Binder swaps against a DUF2336 domain-containing protein

The target is a DUF2336 domain-containing protein from Pseudomonadota.

Target sequence: MTQTDKIKQVSAEILTLCESPNTALQAIHKIIGAGGAGELSWQVVYQRVMADQDVQGAYYLATFAQKIDDLPFDARPLIDMVMAHGDDALKNALLDKLPKQAKEQLSKSDAK

Starting minibinder: MSERKKRIIRILERMIERFEKWAEKLKREIEESEEVDEELAEEVAMLQFILRMLRIFKEFFESQ

Folding the sequences together gives this model.
């Protein structure tokens, strides 16, 4: 099997998996990793969200980190941005997606 | 630019095209609905962010 054949196979898998955002994210993670720059690629997105103070983007990246284990950024600054600057609907949506332990840590920080 | 990098860029372009079509289909479903569908609107917003990510990824690979 040639490298071209493997790339074609991954492309076909992506097209099949694009029926939901969750399966699409897994496929995207695979393809940029196959390109050899997956870690740096995610970090570019992270840095742009932080630099632009993109609260909506911060929400999405934080929720993606719940779905994909090995994302190369810390979700805590993203969560803090949403909780500090997001509207109530966005903050509640984030809290609904966070695990109990993360919510407990946020409550402790807010007590200060 | 390496042949592997060119192939990854082409795959990202196809994904962008597919997700643009997907988002447009959902937008039409929202417009044809008589009632607001908050879940569908959220899905469209997430797809738009994923498209923005894909374009950033493509730009990054092109700059390498």
């Amino acid at each position: 099997m040639t490298q071209t054949d493997k790339i074609k196979q991954v492309s076909a898998e992506i097209l099949t998996l694009c029926e939901s955002p969750n399966t699409a994210l897994q496929a995207i993670h695979k393809i940029i990793g196959a390109g050899g720059a997956g870690e740096l690629s995610w970090q570019v997105v992270y840095q742009r969200v932080m630099a632009d103070q993109d609260v909506q983007g911060a929400y999405y990246l934080a929720t993606f980190a719940q779905k994909i284990d090995d994302l190369p950024f810390d979700a805590r600054p993203l969560i803090d941005m949403v909780m500090a600057h997001g509207d109530d609907a966005l903050k509640n949506a984030l809290l609904d997606k966070l695990p109990k332990q993360a919510k407990e840590q946020l409550s402790k920080s807010d007590a200060k | 630019m390496s042949e592997r990098k060119k192939r990854i860029i082409r795959i990202l372009e196809r994904m962008i095209e597919r997700f643009e079509k997907w988002a447009e289909k959902l937008k039409r479903e929202i417009e044809e609905s008589e009632e607001v569908d908050e879940e569908l609107a959220e899905e469209v917003a997430m797809l738009q962010f994923i498209l923005r990510m894909l374009r950033i990824f493509k730009e990054f690979f092109e700059s390498q």

Nothing here is measured in a lab: both the structures and the outcomes are computed predictions.

Problem 1. The swaps are L12I and M46F. Binder Leu12 grazes target Ile31 and Ile32, while Met46 rests on Pro21 and Tyr60. Is this variant predicted to bind less well than the starting design?

Solution. Yes, weaker binding is predicted. Ile12 loses touch, while Phe46 keeps the old contacts and adds target Phe64, so the cause is unclear. The starting design remains the incumbent until a trial improves on it.

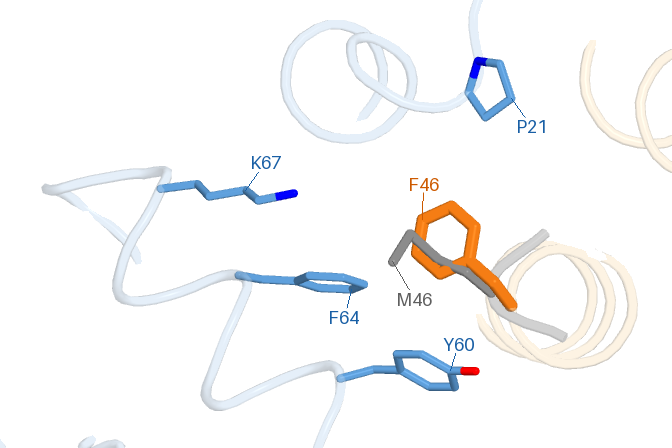
M46F beside target Pro21, Tyr60 and Phe64, with the old side chain gray, the new one orange and target residues blue. In every panel, a dashed line is a polar contact in that particular model; the discussion ignores those that don't recur across predictions.

Problem 2. Binder Arg18 touches target Leu15, Phe19 meets Cys18 and Ala24, and Phe60 covers Leu40, Ser41 and Val44. Would R18W, F19W and F60Y be expected to give a stronger or weaker binder?

Solution. Much weaker, by prediction. Tyr60 keeps its patch, but neither tryptophan finds a steady partner, perhaps because together they are too bulky.

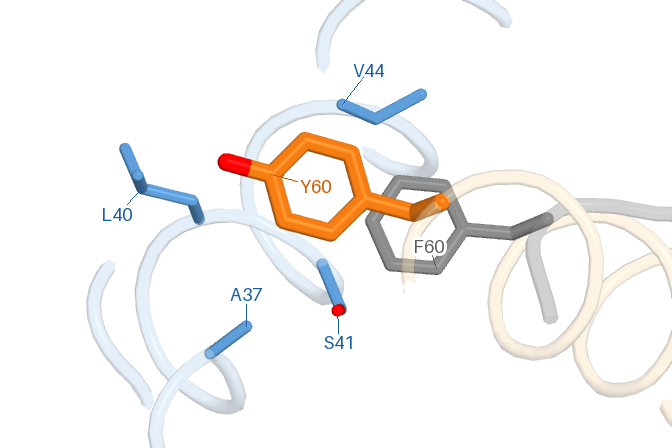
F60Y beside target Ala37, Leu40, Ser41 and Val44.

Problem 3. Binder Arg7 touches target Ile7, Ile50 meets Pro21 and Leu25, and Phe60 covers the Leu40 patch. How does binding compare after R7Y, I50E and F60L?

Solution. Predicted binding is about the same, so the incumbent stays. Tyr7 and Leu60 keep their partners, and Glu50 meets target Pro21 and Ile28. Position 60 apparently needs no aromatic ring.

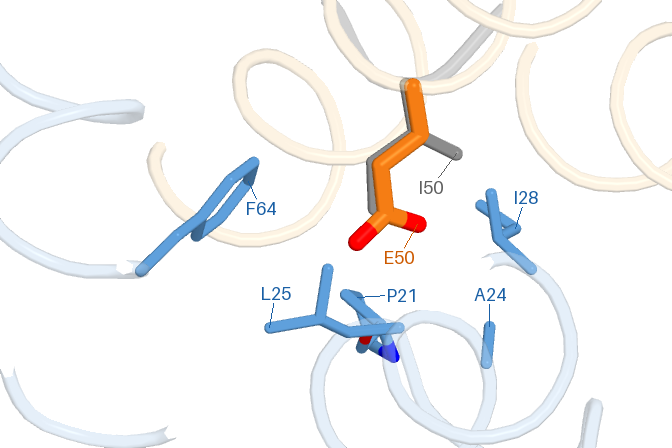
I50E beside target Pro21, Leu25 and Ile28.

Problem 4. Binder Ile8 touches target Ile31 and Gly35, Phe60 covers the Leu40 patch, and Phe61 meets Ile32, Gly35 and Ala37. Which way does binding move with I8V, F60D and F61L?

Solution. Downward, in the prediction. Val8 shifts to target Thr4 and Ile7, Asp60 keeps only Val44, and Leu61 moves to Leu40. Lost hydrophobic cover probably hurts.

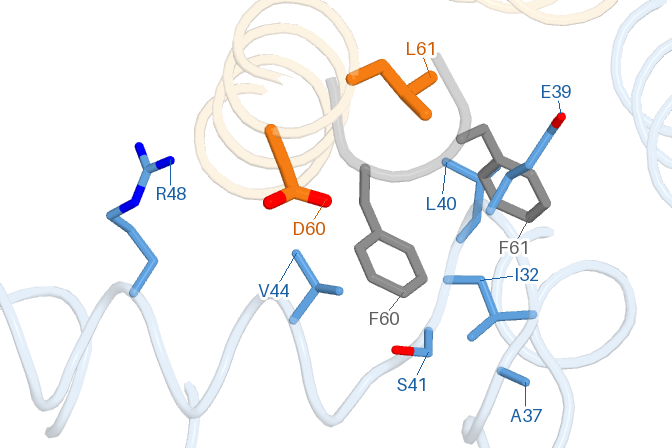
F60D and F61L beside target Ile32, Leu40 and Val44.

Problem 5. Binder Arg18 and Phe19 touch target Leu15, Cys18 and Ala24, while Phe49 sits among Val49, Gly57, Tyr60, Leu61 and Phe64. What would you anticipate from R18Y, F19A and F49V?

Solution. A large predicted decline. The binder cannot be placed reliably, so its contacts are unknown. Shrinking a phenylalanine on each helix plausibly removes too much packing.

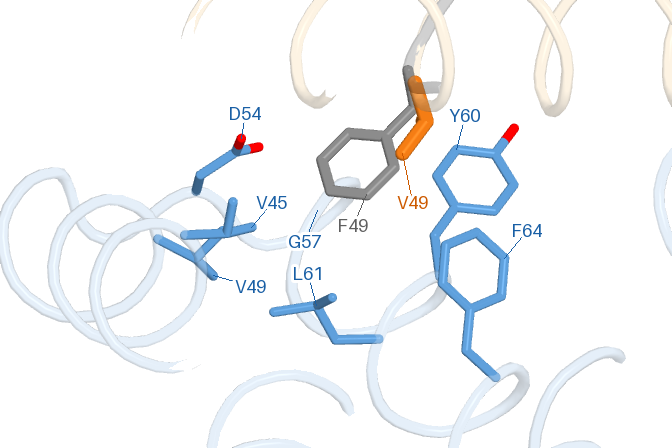
F49V laid onto the incumbent's pose, beside target Tyr60, Leu61 and Phe64.

Problem 6. Binder Arg4 hydrogen-bonds to the backbone of target Ala34, Arg52 forms a salt bridge with Asp54, and Glu59 grazes Arg48. Would R4M, R52L and E59D make the binder better?

Solution. Probably not; it is predicted to be worse. The binder sits differently, with Leu52 against target Arg48 and Asp59 salt-bridged to it. That may not repay the lost bridge to Asp54.

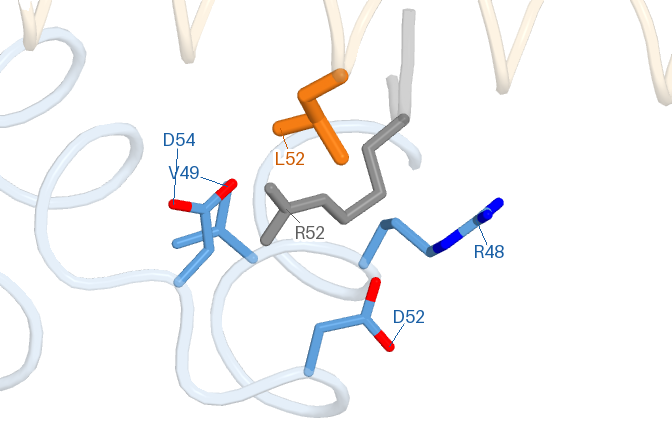
R52L beside target Arg48, Asp52 and Asp54.

Problem 7. Binder Met15 touches target Ile14 and Ile28, Leu54 also meets Ile28, and Glu59 brushes Arg48. With M15R, L54I and E59P, is the variant expected to bind less well than the incumbent?

Solution. Yes, far weaker binding is predicted. No dependable placement emerges. Charge among hydrophobic residues and proline within a helix are both plausible causes.

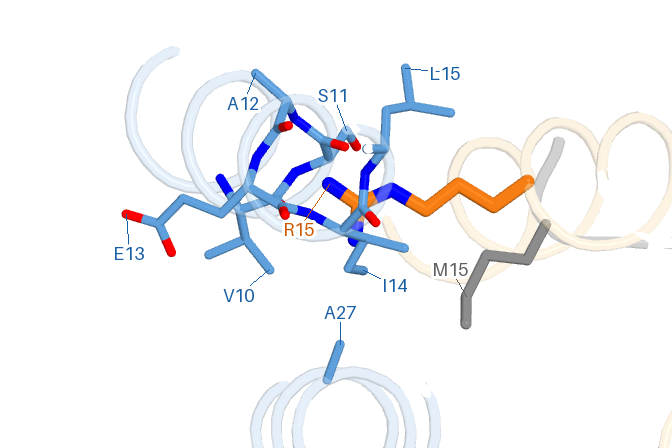
M15R laid onto the incumbent's pose, beside target Ser11, Ile14 and Leu15.

Problem 8. Binder Ala45 grazes target Tyr60, Phe49 fills the neighbouring pocket, and Phe60 covers the Leu40 patch. Would A45L, F49W and F60H be expected to give a stronger or weaker binder?

Solution. Much weaker, as modelled. Trp49 hydrogen-bonds to target Asp54 but loses Val49 and Phe64, and His60 keeps only Val44. Both seem poorer fits to these largely nonpolar surfaces.

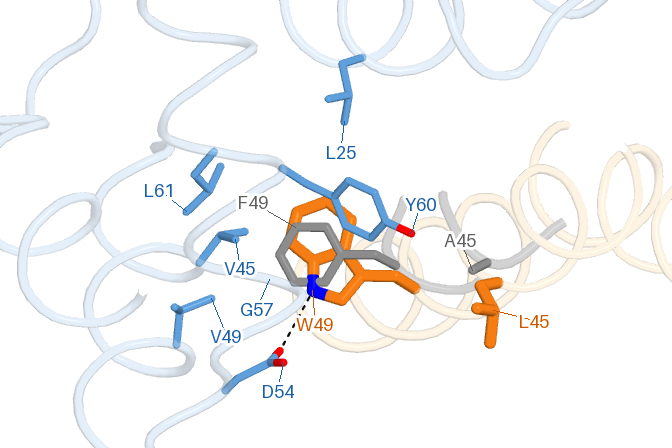
F49W and A45L beside target Val49, Asp54 and Tyr60.

Problem 9. Binder Arg4 bonds to target Ala34, Phe19 meets Cys18 and Ala24, and Trp22 lies along Cys18 to Pro21. Describe binding after R4K, F19R and W22Y.

Solution. It is predicted to be far weaker. Lys4 keeps the bond, Tyr22 disengages, and Arg19 trades target Ala24 for backbone hydrogen bonds, probably a poor substitute for ring packing.

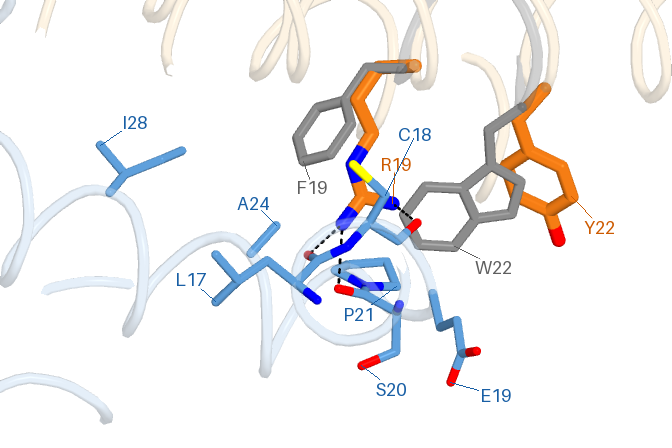
F19R and W22Y beside target Cys18, Ser20 and Ala24.

Problem 10. Binder Arg4 bonds to target Ala34, and Phe60 covers Leu40, Ser41 and Val44. Which way does binding move with R4A and F60V?

Solution. Upward: predicted binding improves, and both swaps enter the incumbent. Ala4 only grazes target Ile7, while Val60 keeps all three partners. The hydrogen bond seems dispensable, and a small hydrophobic side chain sufficient at 60.

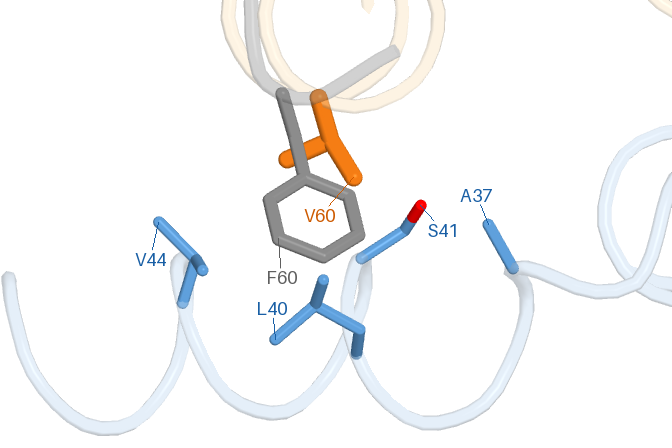
F60V beside target Leu40, Ser41 and Val44.

Problem 11. Binder Arg7 touches target Ile7 near Lys8, Ile8 meets Ile7, Ile31 and Gly35, and Trp22 lies along Glu19 to Pro21. What would you anticipate from R7E, I8V and W22R?

Solution. A predicted improvement, and all three carry forward. Glu7 hydrogen-bonds to target Ser11, Val8 keeps Ile7 and Ile31, and Arg22 has no steady partner. Removing repulsion with the positive Lys8 may help, though no swap is tested alone.

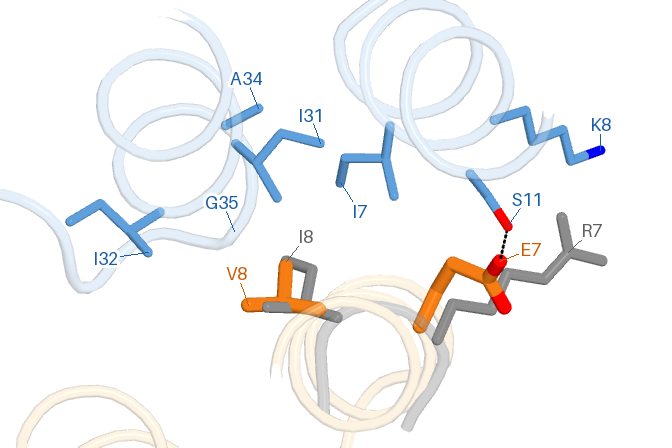
I8V and R7E beside target Ile7, Lys8, Ser11 and Ile31.

Problem 12. Binder Phe19 meets target Cys18 and Ala24, while Phe57 sits among Ile28, Ile32, Ser41, Trp42 and Val45. Would F19L and F57M make the binder better?

Solution. Probably not; the prediction is far worse. Leu19 loses target Ala24, and Met57 trades Ser41 and Trp42 for Leu40. Earlier trials at 19 make that lost ring the likelier cause.

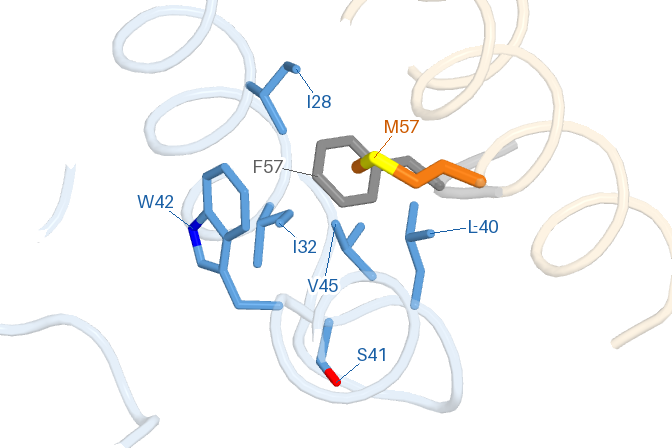
F57M beside target Ile28, Ile32, Trp42 and Val45.

Problem 13. Binder Phe19 meets target Cys18 and Ala24, Ala45 brushes Gln56 and Tyr60, and Phe49 fills the adjacent pocket. With F19M, A45L and F49L, is the variant expected to bind less well than the incumbent?

Solution. Yes, predicted binding is far weaker. The placement is too uncertain to read contacts, but hydrophobicity alone may not replace these two rings.

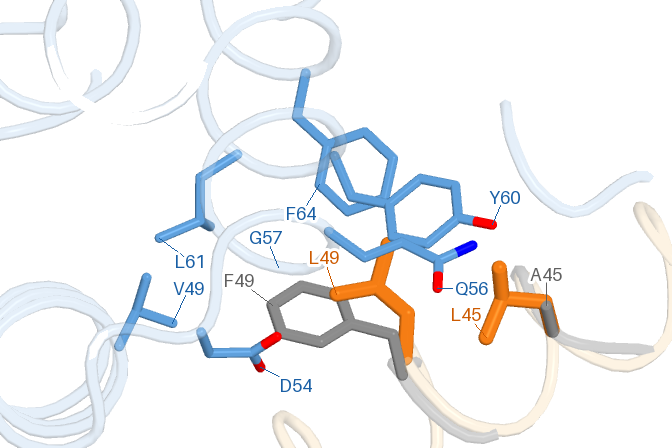
F49L and A45L laid onto the incumbent's pose, beside target Gln56, Tyr60 and Phe64.

Problem 14. Binder Arg52 pairs with target Asp52 and Asp54, Phe61 meets Ile32, Gly35 and Ala37, and Gln64 touches Ala37. Would R52A, F61L and Q64N be expected to give a stronger or weaker binder?

Solution. Much weaker, by prediction. Ala52 loses both salt bridges, Leu61 slips to target Ala37 and Leu40, and Asn64 meets Glu39. Lost charge pairing and packing may both contribute.

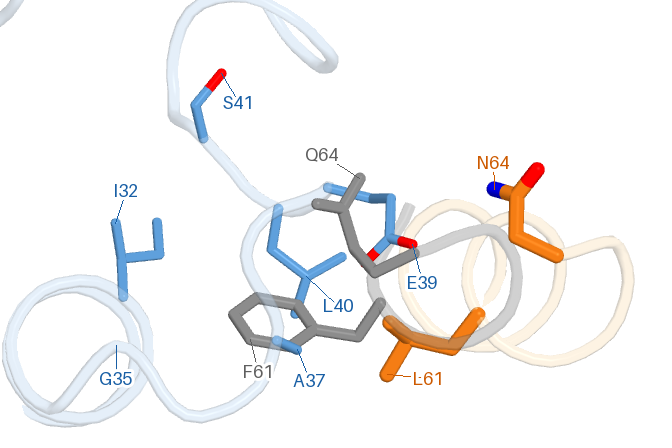
F61L and Q64N beside target Ile32, Ala37, Glu39 and Leu40.

Problem 15. Binder Glu3 has no steady partner, Ala45 brushes target Gln56 and Tyr60, and Phe57 sits among Ile28, Ile32, Ser41, Trp42 and Val45. Describe binding after E3P, A45R and F57M.

Solution. It is predicted to be tighter, making this the incumbent. Flexible Met57 keeps all five partners, and binder Glu42 gains a hydrogen bond to target Tyr60. Pro3 and Arg45 add no contacts, leaving the responsible swap unclear.

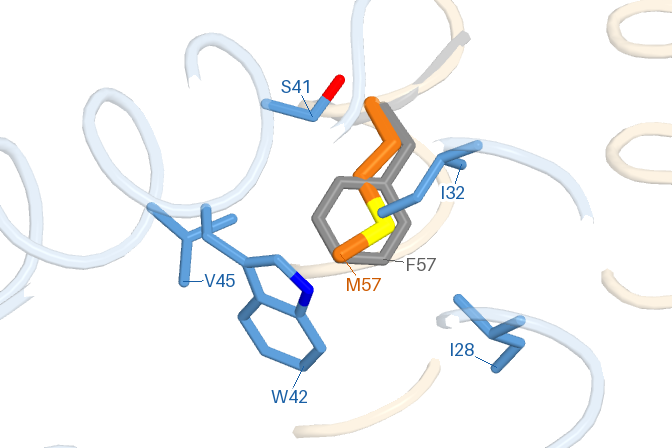
F57M beside target Ile28, Ile32, Ser41, Trp42 and Val45.

Problem 16. Binder Ala4 grazes target Ile7, Arg18 touches Leu15, and Val60 covers the Leu40 patch. Which way does binding move with A4I, R18W and V60D?

Solution. Downward, as computed. Ile4 rests on target Ile7, and Trp18 on Cys18 and Glu19. Asp60 hydrogen-bonds to Ser41 but abandons Leu40 and Val44, again suggesting that patch prefers nonpolar cover.

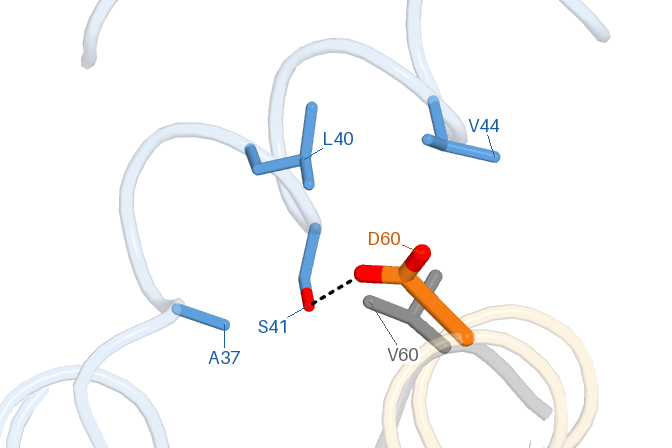
V60D beside target Leu40, Ser41 and Val44.

Problem 17. Binder Phe19 meets target Cys18 and Ala24, Ile50 grazes Pro21, Ile28 and Phe64, and Phe61 covers Ile32, Gly35 and Ala37. What would you anticipate from F19L, I50L and F61L?

Solution. A large predicted decline. The binder shifts: Leu50 gains packing around target Leu25, but Leu19 only brushes Cys18 and Leu61 moves to Leu40. Leucine seemingly cannot match either ring's reach.

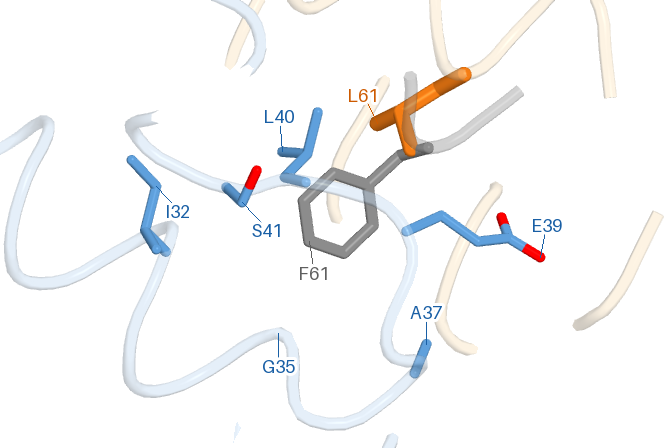
F61L beside target Ile32, Gly35, Ala37 and Leu40.

Problem 18. Binder Arg14 hydrogen-bonds to target Ser11 and touches Ile14, Ile50 lightly meets Pro21, Ile28 and Phe64, and Phe61 covers the Ile32 patch. Would R14I, I50A and F61V make the binder better?

Solution. Probably not; it is predicted to be worse. Binder Ile14 touches target Leu15, Ala50 disengages, and Val61 only grazes Ile32 and Ala37. The shorter side chains probably leave gaps.

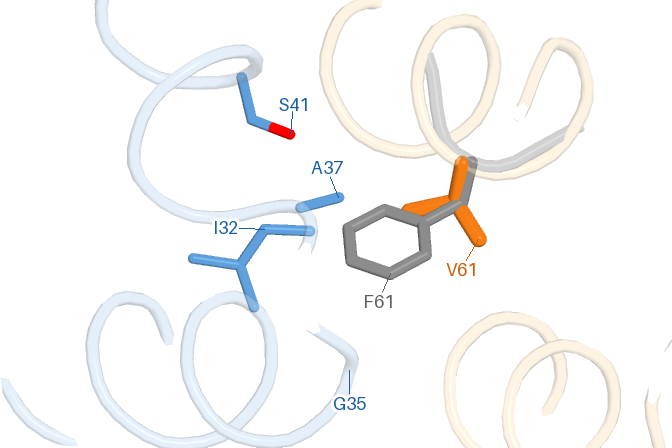
F61V beside target Ile32, Gly35 and Ala37.

Problem 19. Binder Arg14 engages target Ser11 and Ile14, while Met15 meets Ile14, Cys18 and Ile28. With R14S and M15F, is the variant expected to bind less well than the incumbent?

Solution. No, comparable binding is predicted, and the incumbent stays. Ser14 loses the hydrogen bonds, while Phe15 lies against target Leu15, Ala24 and Ile28, perhaps compensating.

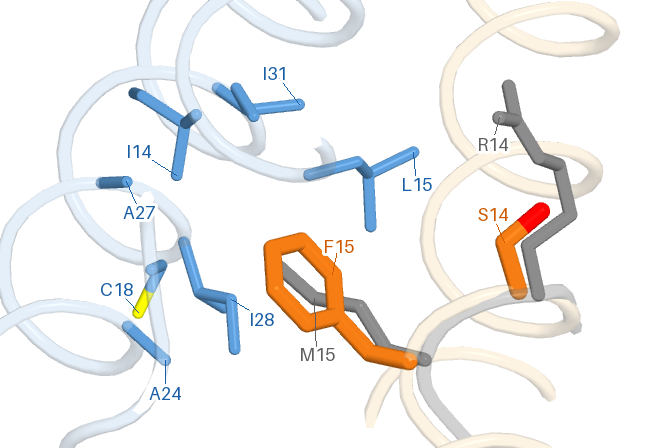
M15F and R14S beside target Ile14, Leu15, Ala24 and Ile28.

The best design comes from trial 15 and is predicted to bind far better than the start. It carries E3P, R4A, R7E, I8V, W22R, A45R, F57M and F60V.

Final sequence: MSPAKKEVIRILERMIERFEKRAEKLKREIEESEEVDEELAEEVRMLQFILRMLRIMKEVFESQ

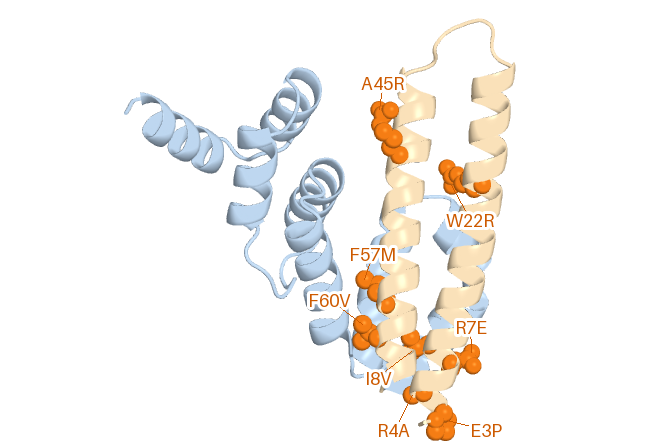
The final complex, with the target pale blue, the binder pale orange and side chains that differ from the start as orange spheres.

Because the swaps come in groups, each position's needs are inferred. The predictions favor three binder phenylalanines: Phe19 on target Cys18 and Ala24, Phe49 among Tyr60, Leu61 and Phe64, and Phe61 over Ile32, Gly35 and Ala37. Every trial replacing one fares worse. They also favor hydrophobic side chains at binder positions 15, 57 and 60, where methionine serves for the first two and valine for the last. For charge, they favor binder Arg52 facing target Asp52 and Asp54, and binder Glu7 near target Lys8 and Ser11. They argue against shrinking or enlarging the rings at 19 and 49, shrinking the one at 61, putting polar groups at 60 and, more tentatively, placing charge at 15 or proline within the second helix.